Mutating a nanobody against proteasome assembly chaperone 3

Target, proteasome assembly chaperone 3 from Oomycota: MISSALQTKKEQKNINGIPTNVAVSVFADRVFIVVTQLGTLGTLVEAHQKNSLGGKLQPEIHVRLGRRDDPLLLVYARQFLEHFGVSLGLPILVAIGLKDRSSGTFAAVMESVKRLLGQVQSEAVEQ

Starting nanobody, numbered sequentially rather than by an antibody scheme: QVQLVESGGGLVQAGGSLRLSCAASGFTGPIIAMRWYRQAPGKEREWVAAISMRANYRYYADSVKGRFTISRDNAKNTVYLQMNSLKPEDTAVYYCNVLSSSSDNKLRGYWGQGTQVTVSA

In silico complex, binder last:
Amino acid sequence: MISSALQTKKEQKNINGIPTNVAVSVFADRVFIVVTQLGTLGTLVEAHQKNSLGGKLQPEIHVRLGRRDDPLLLVYARQFLEHFGVSLGLPILVAIGLKDRSSGTFAAVMESVKRLLGQVQSEAVEQ
Amino acid sequence: QVQLVESGGGLVQAGGSLRLSCAASGFTGPIIAMRWYRQAPGKEREWVAAISMRANYRYYADSVKGRFTISRDNAKNTVYLQMNSLKPEDTAVYYCNVLSSSSDNKLRGYWGQGTQVTVSA
Repeated sequence: MISSALQTKKEQKNINGIPTNVAVSVFADRVFIVVTQLGTLGTLVEAHQKNSLGGKLQPEIHVRLGRRDDPLLLVYARQFLEHFGVSLGLPILVAIGLKDRSSGTFAAVMESVKRLLGQVQSEAVEQ
Repeated sequence: QVQLVESGGGLVQAGGSLRLSCAASGFTGPIIAMRWYRQAPGKEREWVAAISMRANYRYYADSVKGRFTISRDNAKNTVYLQMNSLKPEDTAVYYCNVLSSSSDNKLRGYWGQGTQVTVSA
């Protein structure tokens, strides 16, 4: 329904010598992030926080498609939620395919996503 | 014209409670999320809580988890912040922020003028 109001920014850059594609799309109901060094979308991971029936707010991270037992991909998704999703008020869906699993690549990816999210947003109207 | 009206601030003793409201009107595009920020004297404005307007996703800064609850009334385009177990360090001007898609198809954050919350020891 609201998917046609998509705001998307993307870039391709070398991170530690590896061609890396990063894309960020903001939908009315989620932030979709693509990080790939493999030329494929890789594993789909969802990260959100929601009141469960009969329970308190719970952070949830779910692999929706692909590798289910790769803790690094879950770390990426959790960090995207904590650094970007929570302050936007939106859950994260990430398609992630990594060749380089270093902390340096993680930091470079976080910086790339931060920059792209800044580009999808305009300066707010102030008093 | 876009309007954000915050209310519910005031002076309260430590351990007390306040409920803030932010009513949004005049938006031409869909409201995607509504957020609360705060700014204490001499400090940078910091994010406090957020709620999505289409689903029941709620997010909180670590400093307020378990004490603050964000909620919404979509029929009124209004968000609330229930603040319990207040501490002197919660003293700040609290700002409502609305994330919306504008007519030029860009995401924009709109700020209210703020409401003062003061928590005495």

All structures and binding effects here are model predictions, so experiments might show something different.

1. Problem: Is there any binding penalty from changing the nanobody's P to I at position 30 and N to G at position 56? Solution: None; the prediction is a bonus. In CDR1, P30 has no stable contact, whereas I30 brushes target L6 and A28. In CDR2, G56 gives up a faint contact with target N51. Farther away, CDR3 residues K106 and L107 gain hydrogen bonds to the target backbone at Q119 and V120. Neither mutation can take sole credit, and both enter the parent sequence.

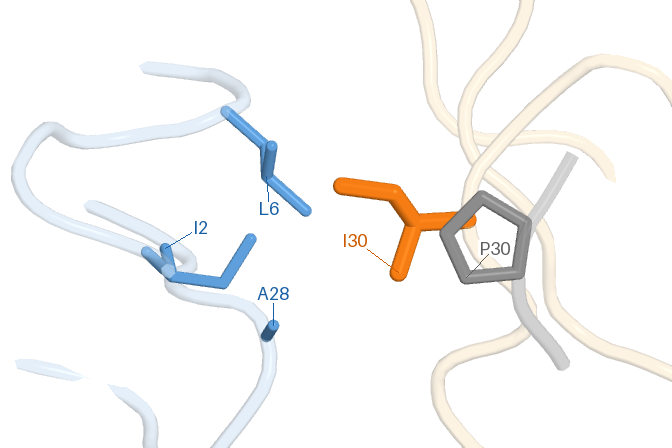
P to I at position 30 beside target I2, L6 and A28, with the old side chain gray, the new one orange and the target's residues blue. Each close-up shows one of several predicted models, with close polar atoms joined by dashes; only those that persist from model to model count as bonds in the text.

2. Problem: Does R to I at position 54 improve binding, or is it a liability? Solution: It's a predicted liability. In the parent sequence, this CDR2 arginine grazes target M1, I2, A28 and D29. Isoleucine sits more snugly against the last two, but removes a positive charge near acidic D29, which may outweigh the closer fit. R54 stays.

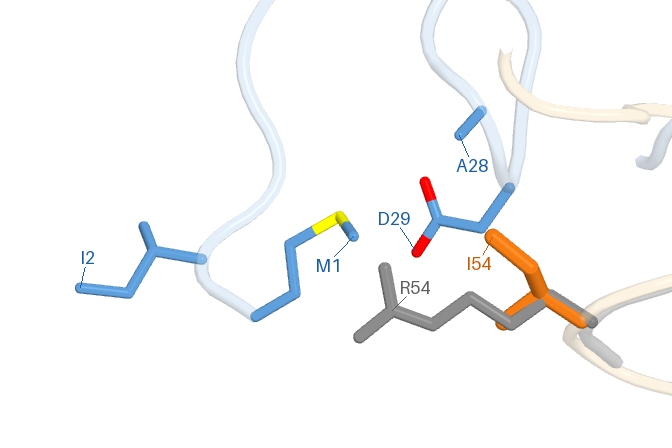
R to I at position 54, with target M1, I2, A28 and D29.

3. Problem: Are Y to N at position 59 and L to Y at position 99 deleterious to binding? Solution: Yes, severely so in the model, which cannot place the mutant reliably. The parent's Y59, in CDR2, rests against target Q49, V86, G89 and L90, while L99, in CDR3, only skims target L88 and Q121. Small, polar asparagine probably cannot cover the ring's largely nonpolar patch, though either mutation could be responsible. Both are dropped.

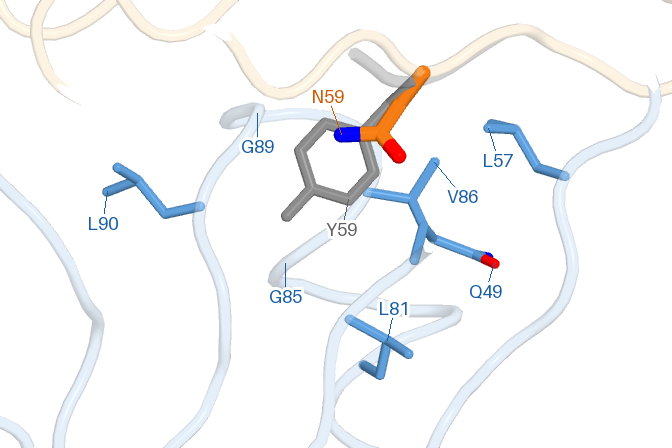
Y to N at position 59, with target residues including Q49, V86, G89 and L90.

4. Problem: Are R to Y at position 35 and K to Y at position 106 harmful or helpful to the complex? Solution: Very harmful, by prediction, and no dependable binding arrangement emerges. The parent's R35 (CDR1) and K106 (CDR3) hydrogen-bond to the target backbone at S87 and Q119, respectively. Stiff tyrosine rings may be unable to reproduce the reach of these flexible donors. The parent sequence stands.

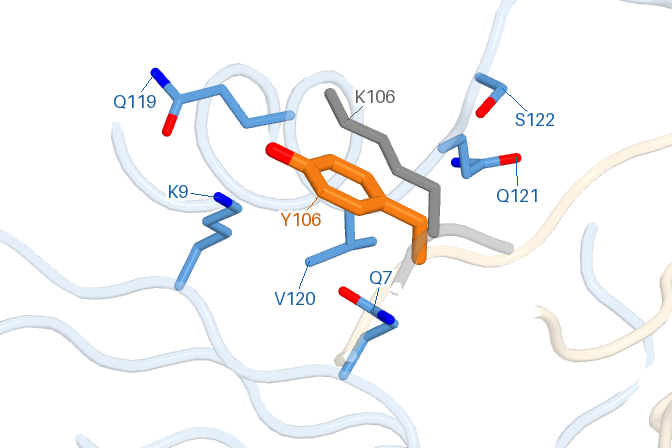
K to Y at position 106, overlaid on the parent's pose near target Q119, V120, Q121 and S122.

5. Problem: Any binding penalty from A to S at position 33 and R to T at position 58? Solution: None; the pair is a computed bonus. In CDR1, A33 only brushes target L88 and G89, whereas serine bonds to the L88 backbone and settles against G89. A small hydroxyl seems well suited to this spot. In CDR2, T58 keeps light contact with target Q49 and N51 but loses L57, and neighbouring binder Y59 gains a hydrogen bond to the backbone of target L90. Either mutation may contribute, and both join the parent sequence.

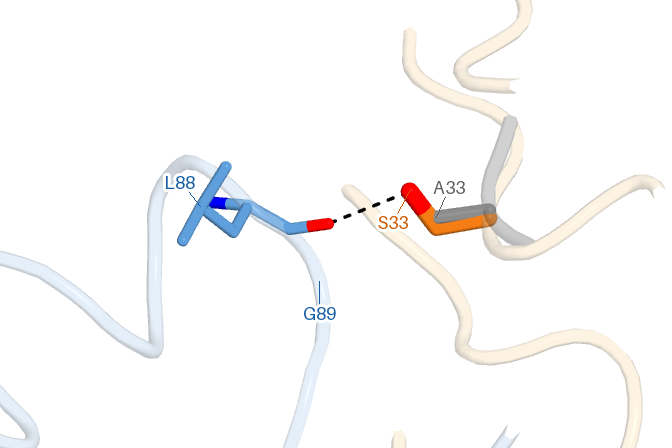
A to S at position 33, with target L88 and G89.

6. Problem: Do Y to L at position 59 and G to A at position 109 improve binding, or are they a liability? Solution: They're a large predicted liability. Leucine still meets target Q49 and G89 but loses V86 and L90, hydrogen bond included. Binder S52 also loses its backbone bond to target G89. In CDR3, A109 preserves glycine's backbone bond to target V125, so suspicion falls mainly on the missing tyrosine. Neither mutation is kept.

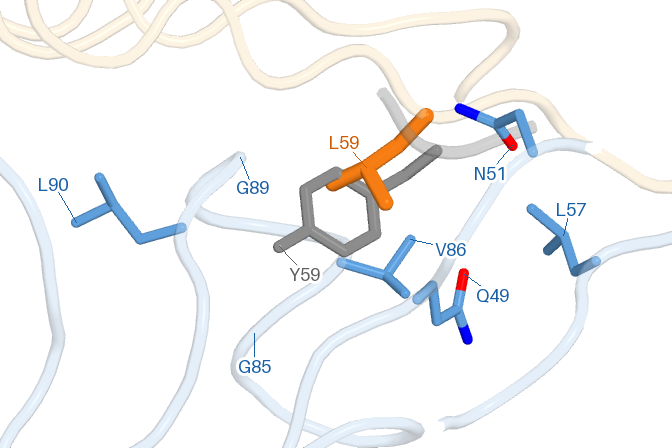
Y to L at position 59, with target residues including Q49, V86, G89 and L90.

7. Problem: Is L to F at position 99 deleterious to binding? Solution: No; it is predicted to be advantageous. Where leucine hardly reaches target L88 and Q121, phenylalanine presses against both, suggesting that the larger nonpolar ring fills spare room. Framework L4 also gains contact with target Q127, although binder I32 leaves target A28. F99 enters the parent sequence.

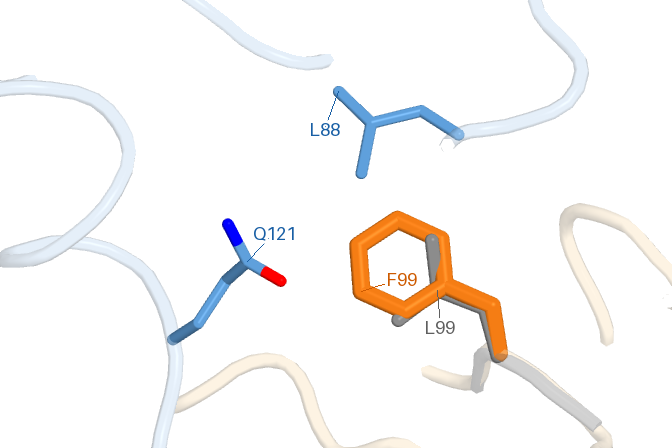
L to F at position 99, with target L88 and Q121.

8. Problem: Are R to M at position 108 and G to L at position 109 harmful or helpful? Solution: Harmful to the modelled complex. In CDR3, M108 trades arginine's hydrogen bond with target S122 for contact with V125 and Q127. L109 keeps the backbone bond to target V125, adds one to Q127 and leans on A124 and E126. Despite these additions, CDR2 loses the S52 bond to target G89 and the R54 contact with target A28, which may explain the cost. Both mutations are discarded.

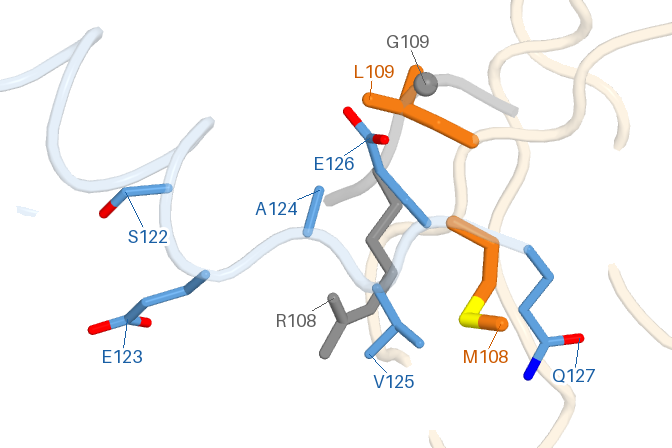
R to M at position 108 and G to L at position 109, along target S122 through Q127.

9. Problem: Do A to Y at position 55 and G to L at position 109 improve binding, or are they a liability? Solution: A liability, the model predicts. In CDR2, A55 grazes target D29, while tyrosine lies against it and forms a hydrogen bond. L109 again adds contacts along the target's tail. Yet binder S52, R54 and L4 lose their holds on target G89, A28 and Q127, so local gains appear to be paid for elsewhere. The parent sequence is unchanged.

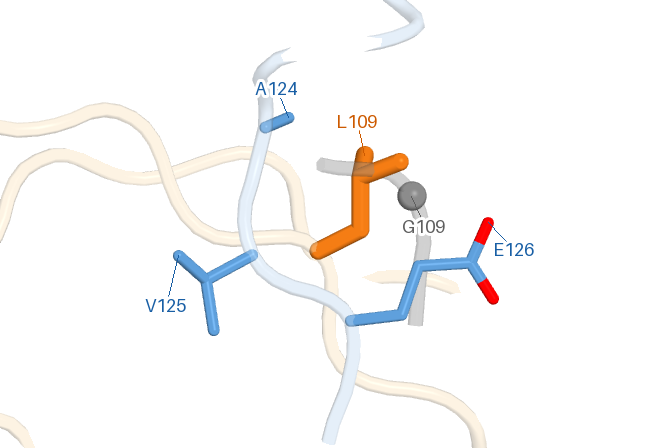
G to L at position 109, with target A124, V125 and E126.

10. Problem: Are A to F at position 50 and Y to T at position 110 a penalty for binding? Solution: Yes, a heavy predicted penalty, with no trustworthy structure for the complex. The parent's A50, in CDR2, lightly touches target V86 and G89, and may lack room for a ring. Its Y110, in CDR3, covers target V125, which threonine might do poorly. The two effects cannot be separated, and neither mutation is kept.

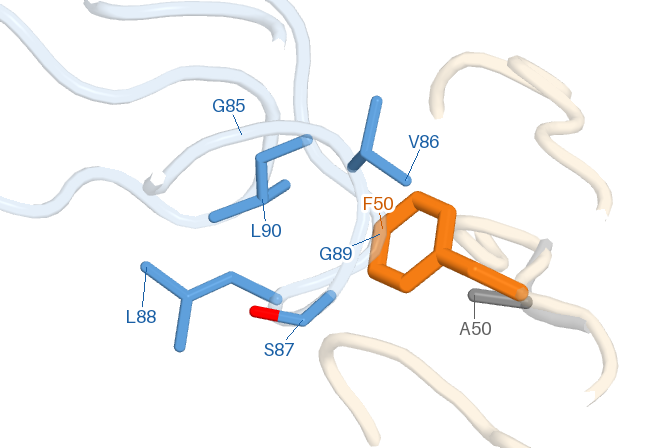
A to F at position 50, overlaid on the parent's pose beside target G85 through L90.

11. Problem: Is R to M at position 108, on its own, deleterious to binding? Solution: Yes, strongly deleterious in the prediction. Methionine contacts target V125 but forfeits the hydrogen bond to S122. Binder L4, R54 and K65 lose contacts while others form, suggesting a shifted fit. Arginine's polar tip seems valuable, so it stays. The milder loss in mutant 8 hints that L109 partly cushions this mutation.

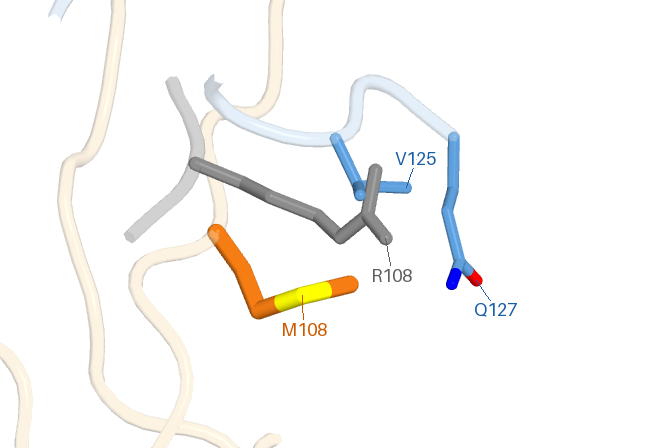
R to M at position 108 near target V125 and Q127, with the parent overlaid on the mutant's pose.

12. Problem: Is A to Y at position 55, alone, harmful or helpful to the complex? Solution: Harmful, as computed. Tyrosine again turns a slight touch on target D29 into a hydrogen bond, and binder S52 and R54 again lose their interactions with target G89 and A28. As this happens without L109, the ring itself probably disturbs how CDR2 sits. A55 remains.

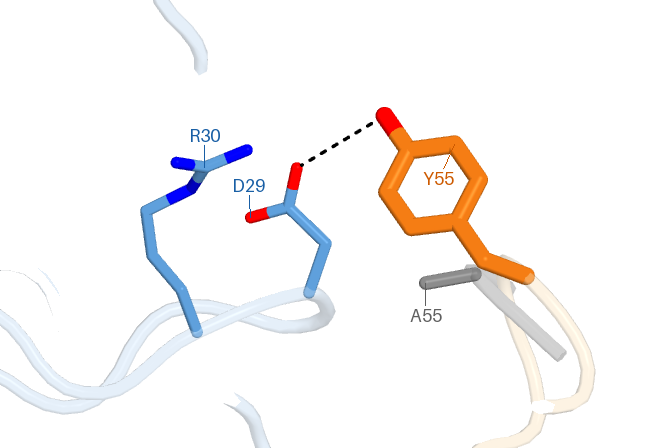
A to Y at position 55, with target D29 and R30.

13. Problem: Any binding penalty from S to F at position 33 and K to Q at position 106? Solution: Yes, a large predicted penalty, and the mutant's position on the target is uncertain. The parent's S33 and K106 bond to the target backbone at L88 and Q119. Phenylalanine lacks the hydroxyl and may crowd the site, while glutamine is shorter than lysine and uncharged. Either could be at fault, and both are dropped.

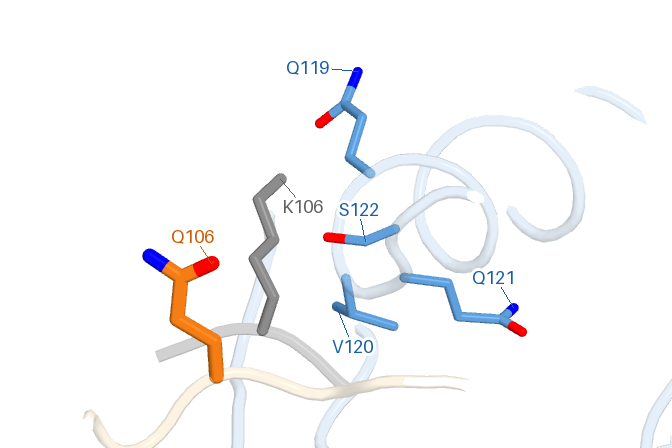
K to Q at position 106, overlaid on the parent's pose beside target Q119 through S122.

14. Problem: Do L to S at position 107 and R to H at position 108 improve binding, or are they a liability? Solution: They're a serious liability in the model. The parent's L107 rests on target Q7 and V26 and pairs its backbone with V120 and S122. Serine merely skims target Q121 and S122, while H108 bonds to target E123 instead of S122. CDR3 seems to lose its alignment with the target's tail, though blame may be shared. The parent sequence stands.

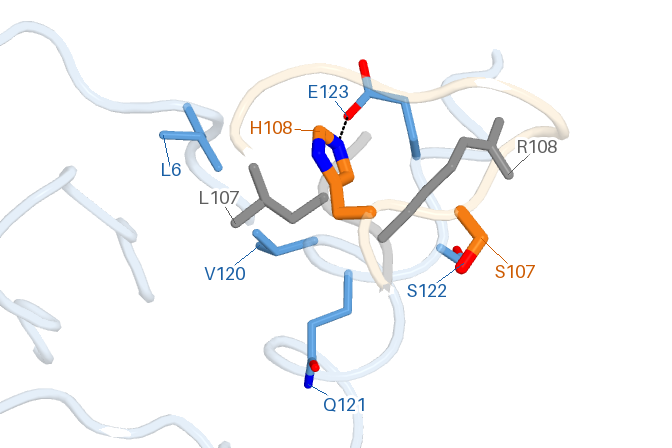
L to S at position 107 and R to H at position 108 near target L6 and V120 through E123, with the parent overlaid on the mutant's pose.

15. Problem: Are S to Q at position 52 and N to L at position 105 deleterious to binding? Solution: Yes, highly deleterious by prediction. Glutamine reaches the backbone of target D29 and touches L90, but gives up serine's backbone pairing with target G89. Nearby, binder Y57 loses target H48 and P91. In CDR3, L105 retains the backbone bond to target Q7, making the CDR2 mutation the likelier cause. Neither is kept.

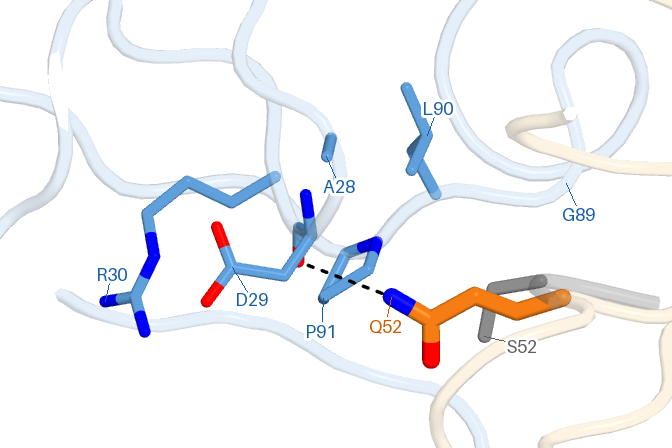
S to Q at position 52, with target residues including D29, G89, L90 and P91.

The best design overall is mutant 7, which differs from the start by carrying I30, S33, G56, T58 and F99. Its predicted binding is far better than the starting nanobody's, with moderate confidence in the modelled interface.

Final sequence: QVQLVESGGGLVQAGGSLRLSCAASGFTGIIISMRWYRQAPGKEREWVAAISMRAGYTYYADSVKGRFTISRDNAKNTVYLQMNSLKPEDTAVYYCNVFSSSSDNKLRGYWGQGTQVTVSA

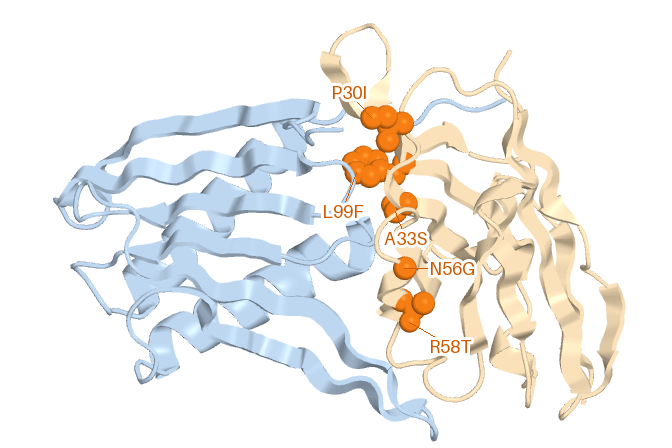
The whole final complex, with the target pale blue, the nanobody pale orange and side chains that differ from the start as orange spheres.

What does this target want from a binder? The predictions favor a grip on two stretches. At the target's V86 to P91 segment, they favor aromatic rings at binder Y57, Y59 and F99, hydrogen-bond donors at S33 and R35, and probably small side chains at A50 and S52. Along the target's Q119 to Q127 tail, they favor backbone pairing through binder L107, G109 and W111, supported by long, basic K106 and R108 and by the nonpolar surfaces of L107 and Y110. Near target D29, they prefer binder arginine to isoleucine at 54 and alanine to tyrosine at 55.

Only positions 54, 55, 99 and 108 are tested singly, so the other preferences are less certain. Overall, the predictions argue against shrinking binder Y59 or L107, removing the polar anchors, or adding bulk to CDR2. They also give little reward to a new local contact when established ones are lost elsewhere.